# Editing a minibinder against a dioxygenase small subunit

The target is the small subunit of 3-phenylpropionate/cinnamic acid dioxygenase from Pseudomonadota: MTDVTVETLLEEKRIERVLVRYALALDEHDWAGLDEVFVPEATAWYQGIGDFSSRDAIRDMISGVLQTCGRTQHLLGNFRIAVDGNKATAKCYLQAIHVGLGALAAQTMTVWGEYSDRLERRPEGWRIVHRELAMFQTAGDIGLGATGAD

The starting design is a three-helix, 79-residue minibinder: SNAFFEAFGLYYKAKNLVEKAKKAGKMSDKDLDKILDDAQDLLDDYLDALGNPKEAKKQFKILKKGAEKIIKFLEKLLQ

Modelled complex:
Amino acid sequence: MTDVTVETLLEEKRIERVLVRYALALDEHDWAGLDEVFVPEATAWYQGIGDFSSRDAIRDMISGVLQTCGRTQHLLGNFRIAVDGNKATAKCYLQAIHVGLGALAAQTMTVWGEYSDRLERRPEGWRIVHRELAMFQTAGDIGLGATGAD
Amino acid sequence: SNAFFEAFGLYYKAKNLVEKAKKAGKMSDKDLDKILDDAQDLLDDYLDALGNPKEAKKQFKILKKGAEKIIKFLEKLLQ
Repeated sequence: MTDVTVETLLEEKRIERVLVRYALALDEHDWAGLDEVFVPEATAWYQGIGDFSSRDAIRDMISGVLQTCGRTQHLLGNFRIAVDGNKATAKCYLQAIHVGLGALAAQTMTVWGEYSDRLERRPEGWRIVHRELAMFQTAGDIGLGATGAD
Repeated sequence: SNAFFEAFGLYYKAKNLVEKAKKAGKMSDKDLDKILDDAQDLLDDYLDALGNPKEAKKQFKILKKGAEKIIKFLEKLLQ
């Protein structure tokens, strides 16, 4: 059985808080809060959506998609975090319910997936430099028959 | 796959190709902006149809066909 040090727990918790900040920013539509998550030059791949080559591009996509939804809840879990000096990797599972907007509010669509992140320690704290979302499954439809479940 | 996310994926692929074409100088910014506007209209028509299953399916097919034509054109332009 391997002992875990206080220093190790603190660094892993700091990184976890960056990942949780992302999820809360999405659910709260706090787009500016993504400045606390990503470096300006961050890159990302979101399976089923595309590749993005800056924080501004990532923010544009996230806000574009989520402004077409009602309430969302992005739950993260099963964190696997490895720190090596000023660099780190993190993986976590995602479960995200999306409620339909307005007249569609009785309907939901849920995503299950995994985030895989590379992070760097910057003067302002830990930040994501590259992010990937693998979408394992979706269920439900917030567009009443425009589902991709085909 | 999920049609809702695929609709956004097609739009952002077209948008990324427009930006690459602007940097490459292969076509005027004005003409490329028109192409991006057309892609945005396709996405907007699909999103406006959400809530009507029959219309949403129709608009998704139109979006997919139209966005794929835009993407193919831009990919050829950038070759």

The site spans a target helix, several strands and nearby loops. Binder Phe5 sits among the target's hydrophobic Ile49, Val65, Met109, Val111 and Met135, while binder Phe4, Phe8 and Leu47 gather around target Thr68. Binder Tyr12, Lys15 and Asn16 meet a more polar patch around target Asp51 and Asp60.

All structures here are computed, and every effect on binding is judged from a predicted interface rather than measured. Each variant is made from, and compared with, the best design so far, called the parent.

## Gly51→Asp and Pro53→Tyr

What happens with Gly51→Asp in a loop and Pro53→Tyr in helix 3? Computed binding holds about level, and the parent stays. Position 51 still only grazes the target. Tyr53 lies against target Leu144 and Thr147, where proline made only light contact, but the pair brings no net gain.

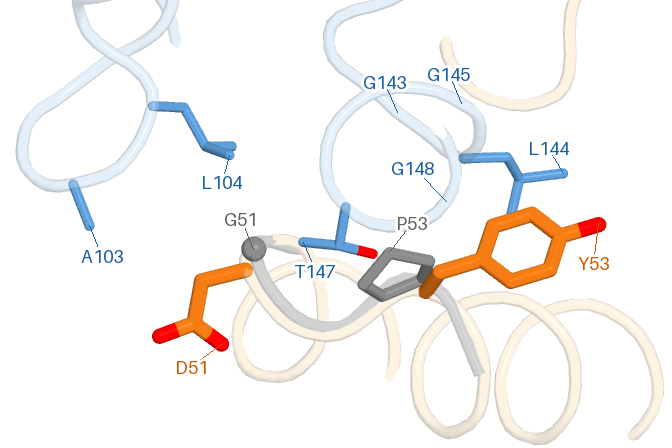
Gly51→Asp and Pro53→Tyr near target Leu104, Leu144 and Thr147, with old side chains gray, new ones orange and target residues blue. The close-ups each come from a single predicted structure, whose polar contacts are dashed; some don't hold up in repeat predictions, and the text doesn't count them.

## Ala3→Pro

How does Ala3→Pro in helix 1 fare? It is superior by the score and is carried forward. Position 3 gives up its contact with target Thr147, while binder Leu50 gains one with target Leu144. Proline is often tolerated at the start of a helix and may subtly reseat the binder.

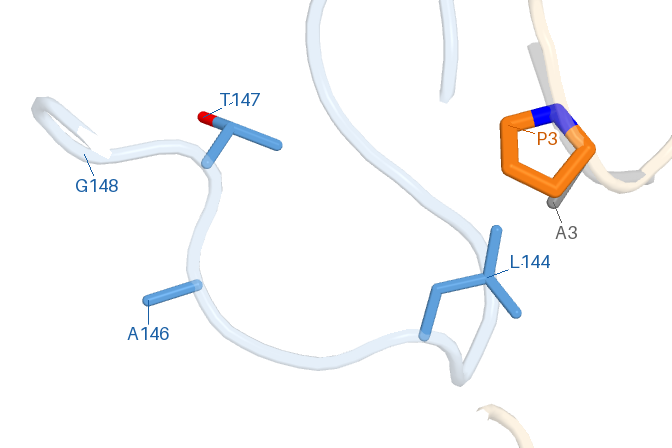
Ala3→Pro near target Leu144 and Thr147.

## Phe5→Trp and Leu50→Val

What follows from Phe5→Trp in helix 1 with Leu50→Val in the loop? Computed binding goes down sharply, and both are dropped. Trp5 trades target Met109 for Val65, and Val50 keeps target Leu144 but loses Gly143. The larger ring may fit poorly, or valine may be too short; the pair cannot tell us which.

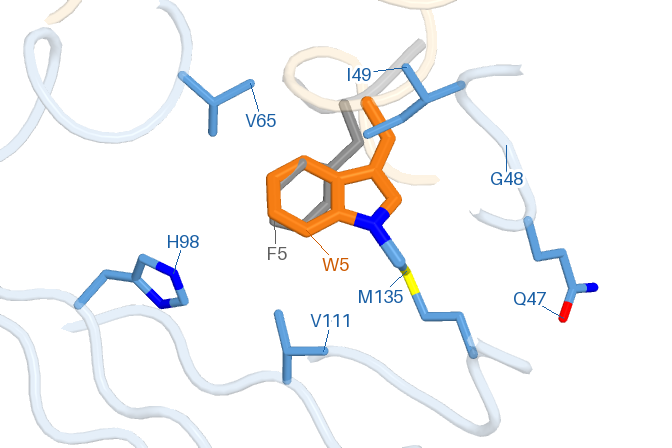
Phe5→Trp among target Ile49, Val65, Val111 and Met135.

## Phe5→Tyr

And Phe5→Tyr alone? This variant is inferior by the score, so Phe5 stays. Tyrosine gains a hydrogen bond to target His98 and loses contact with target Ile49. Burying a hydroxyl in this greasy pocket probably costs more than the bond repays.

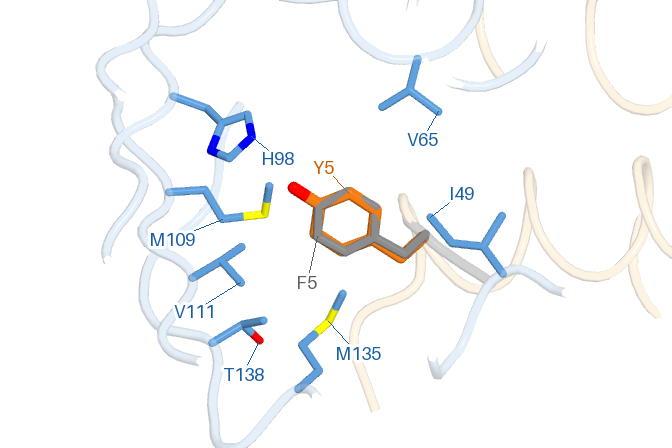
Phe5→Tyr beside target Ile49, His98 and Met109.

## Phe8→His and Leu50→Arg

What do Phe8→His in helix 1 and Leu50→Arg do together? Computed binding goes up, and both join the parent. His8 loses target Gly64 but stays against Val65 and Thr68, adding a hydrogen bond to the threonine. Arg50 bonds to that same residue's backbone and keeps target Gly143, while binder Lys57 takes over contact with target Leu144. Polar partners seem to suit Thr68, though neither edit can be credited alone.

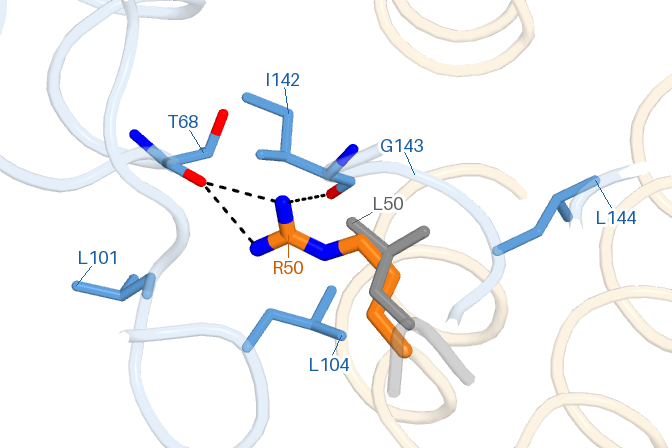
Leu50→Arg near target Thr68, Gly143 and Leu144.

## Tyr12→Lys and Leu47→Lys

What about Tyr12→Lys in helix 1 with Leu47→Lys in helix 2? The variant is far inferior by the score and is set aside. In the parent, Tyr12 rests on target Phe52, Asp60 and Met61 and bonds to the Asp60 backbone, while Leu47 touches target Thr68. The variant cannot be placed reliably, so its contacts are unknown. Losing that packing is a plausible cause.

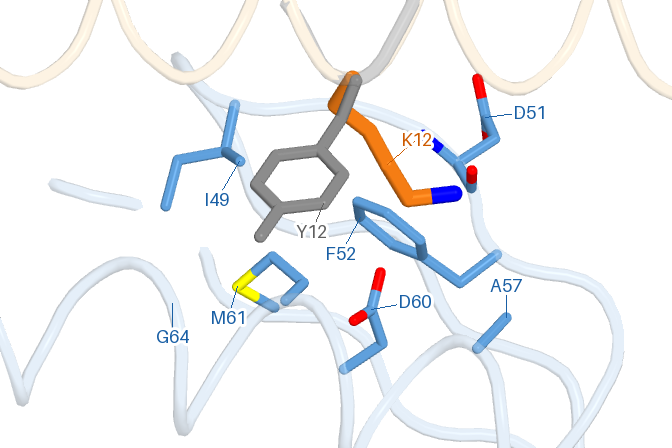
Tyr12→Lys, overlaid on the parent's pose, near target Phe52, Asp60 and Met61.

## Lys57→Arg

Does Lys57→Arg in helix 3 change anything? Computed binding is essentially unchanged, and lysine remains. Arginine keeps target Leu144 and adds a salt bridge to target Asp150. That residue ends the chain, where mobility and water may make a bridge worth little.

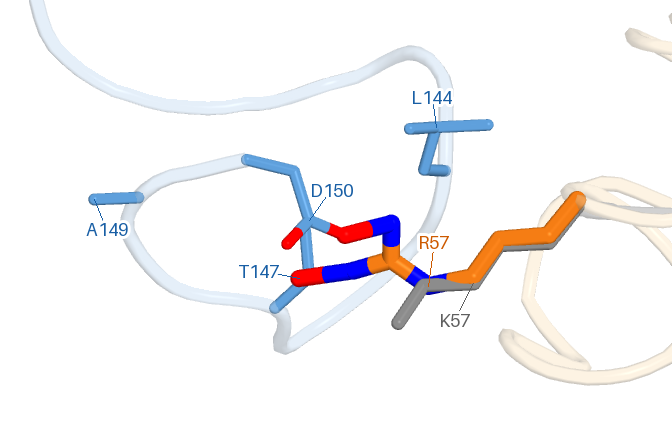
Lys57→Arg with target Leu144 and Asp150.

## Phe5→Met

How does the pocket take Phe5→Met? The variant roughly ties with the parent, which is retained. Methionine keeps target Ile49, Met109 and Met135 but loses Val65 and Val111, while binder Phe4 picks up Met109. A flexible nonpolar chain can apparently stand in for the ring.

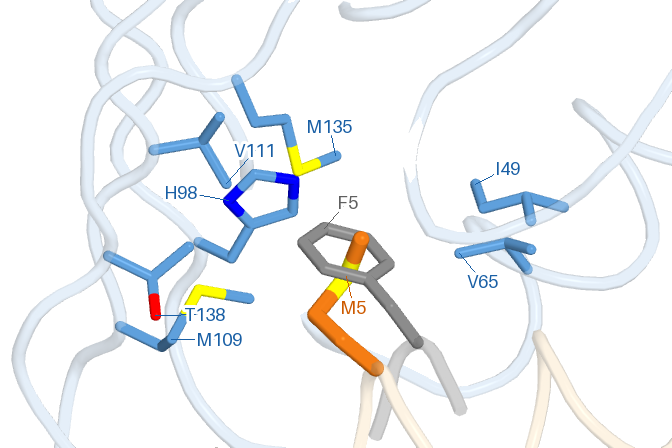
Phe5→Met among target Ile49, Met109 and Met135.

## Asn2→Ser and Tyr46→Phe

What comes of Asn2→Ser near the N-terminus and Tyr46→Phe in helix 2? Computed binding goes down, so neither is kept. Ser2 lacks asparagine's hydrogen bond to target Thr138. Phe46 touches target Gly143 and Leu144 but has no hydroxyl to bond with the Gly143 backbone. Either lost bond could matter, as could binder Phe5 slipping off target Ile49.

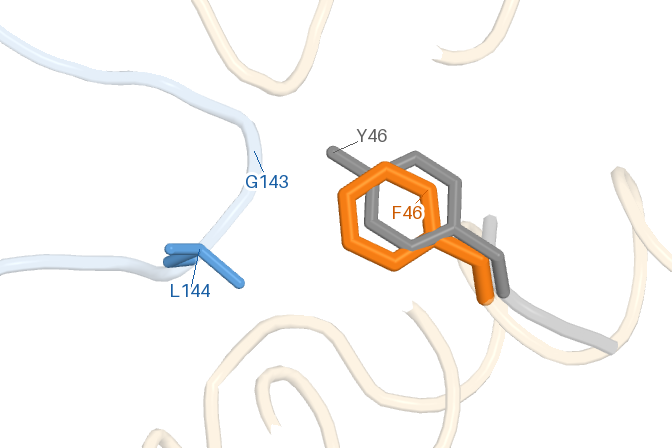
Tyr46→Phe beside target Gly143 and Leu144.

## Leu47→Ser

What does Leu47→Ser do? Computed binding goes down steeply, and leucine stays. Serine has no stable contact where leucine leaned on target Thr68. Although binder Arg50 now rests against that threonine, position 47 seems to need enough length to reach it too.

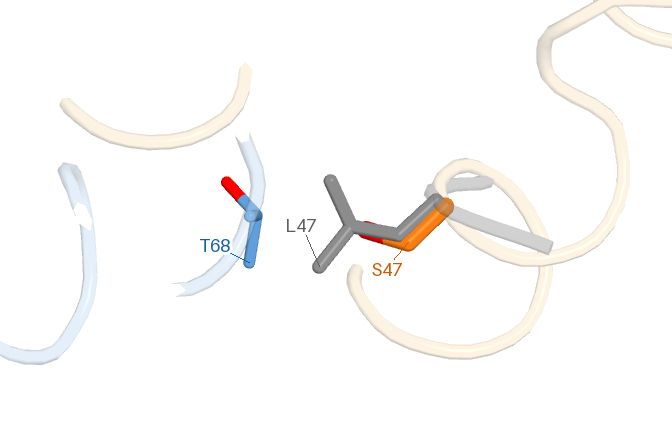
Leu47→Ser near target Thr68.

## Glu6→His

How does Glu6→His in helix 1 compare? It is about even by the score and is not adopted. Both side chains merely brush target Gly48, which suggests little is at stake here.

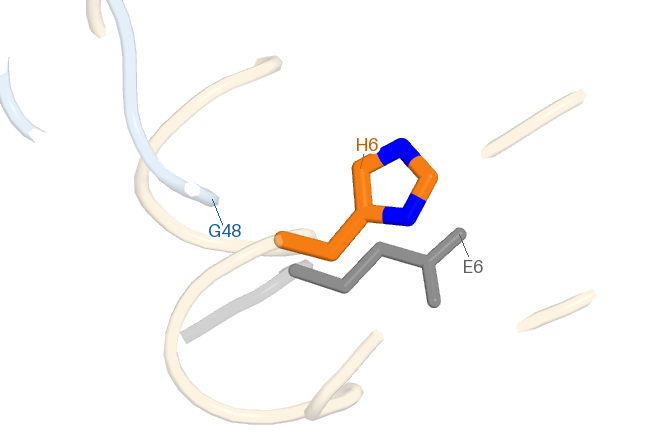
Glu6→His near target Gly48.

## Leu47→Gln

What about Leu47→Gln? Computed binding hardly moves, and the parent stands. Glutamine lies against target Thr68 as leucine does. Taken with the serine result, this suggests reach matters more than a purely nonpolar side chain.

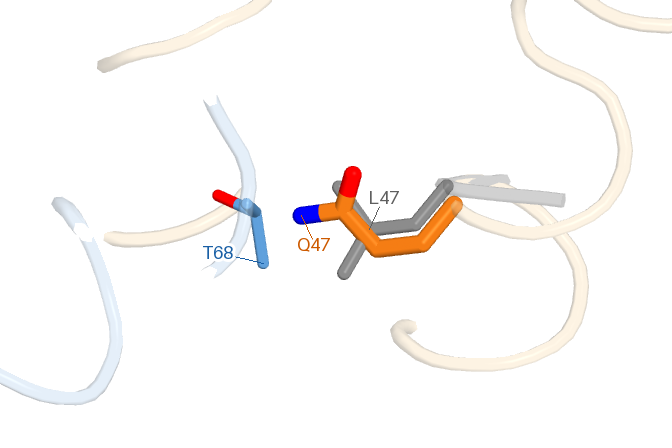
Leu47→Gln beside target Thr68.

## Phe5→Tyr and Arg50→Met

How do Phe5→Tyr and Arg50→Met fare together? By the score they are far inferior, and both are discarded. Tyr5 again bonds to target His98, this time keeping the pocket contacts. Met50 loses the backbone bond to target Thr68 and only skims the surface, and binder Asn2 and Lys57 lose contacts too. Tyrosine was unfavorable alone, and removing arginine probably adds to the cost.

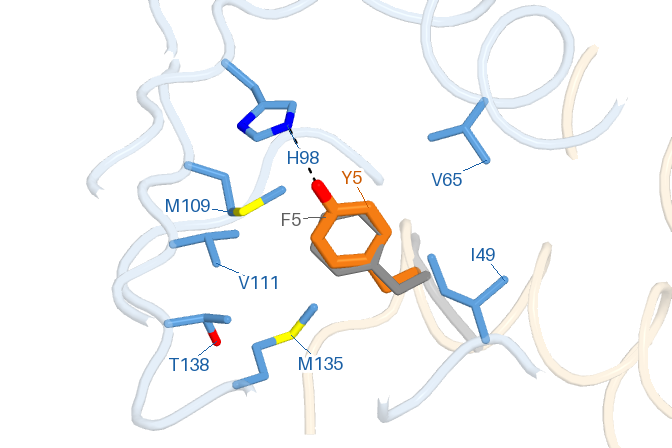
Phe5→Tyr among target Ile49, Val65, His98 and Met135.

## Arg50→Glu

What does reversing the charge with Arg50→Glu do? Computed binding goes down, so arginine is retained. Glutamate loses target Thr68 and Gly143 and just grazes Leu104. A likely reason is that it cannot donate a hydrogen bond to a backbone carbonyl.

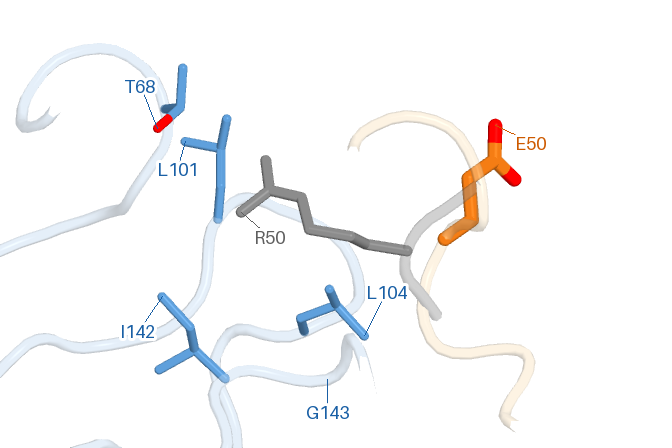
Arg50→Glu near target Thr68, Leu104 and Gly143.

## Pro3→Val

Where does Pro3→Val lead? The variant is superior by the score and becomes the parent. Valine touches target Leu144 less than proline does, but binder Gly51 gains a backbone-to-backbone hydrogen bond with that leucine. Valine's own contacts do not explain the gain, which may be indirect.

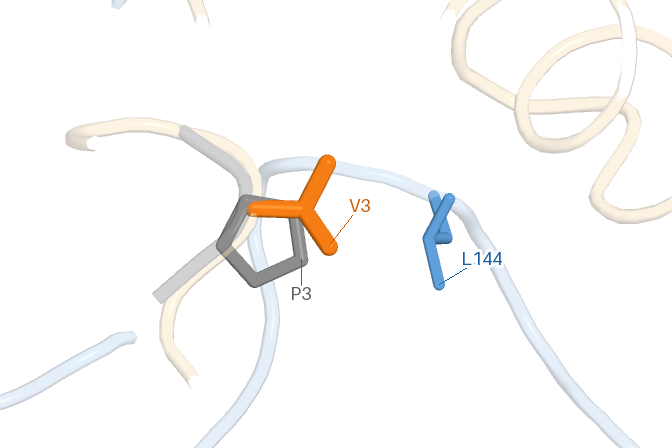
Pro3→Val near target Leu144.

## His8→Phe and Arg50→Leu

What if His8→Phe and Arg50→Leu restore two starting residues? Computed binding goes down, and the parent is kept. Phe8 regains target Gly64 but loses the Thr68 hydrogen bond. Leu50 keeps target Gly143 but lacks arginine's contact with Leu104 and its bonds to the Thr68 and Ile142 backbones. Binder Gly51 also loses its bond, so this polar network probably matters as a group.

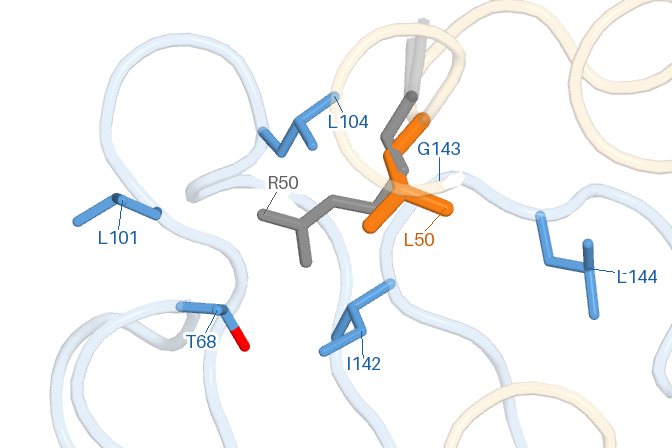
Arg50→Leu near target Thr68, Leu104, Ile142 and Gly143.

## What this target wants

The best design carries Ala3→Val, Phe8→His and Leu50→Arg, has a confidently predicted interface, and is far superior to the start by the score: SNVFFEAHGLYYKAKNLVEKAKKAGKMSDKDLDKILDDAQDLLDDYLDARGNPKEAKKQFKILKKGAEKIIKFLEKLLQ

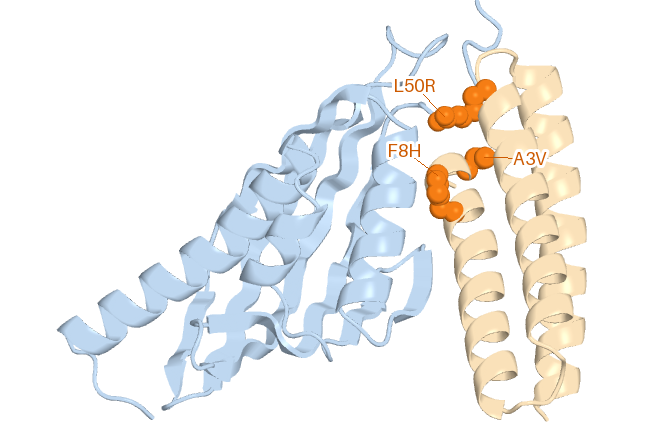
The final complex, with the target pale blue, the binder pale orange and side chains that differ from the start as orange spheres.

The predictions favor a nonpolar core, with binder Phe4 beside target Val65 and phenylalanine or methionine at binder position 5. Around target Thr68, they favor the hydrogen-bonding pair His8 and Arg50, plus a side chain as long as leucine or glutamine at 47. Valine is preferred at 3, perhaps indirectly.

They also favor keeping binder Tyr12, Asn2 and Tyr46, though these are only edited in pairs. Binder Lys15 and Asn16 supply untested polar contacts, while Gly51, Pro53, Ala56 and Lys57 hold target Leu144.

The predictions disfavor tyrosine at 5, serine at 47 and glutamate at 50, along with the combinations Trp5 with Val50 and Lys12 with Lys47. Extra contacts at the rim, from binder positions 53 and 57, bring no clear computed gain.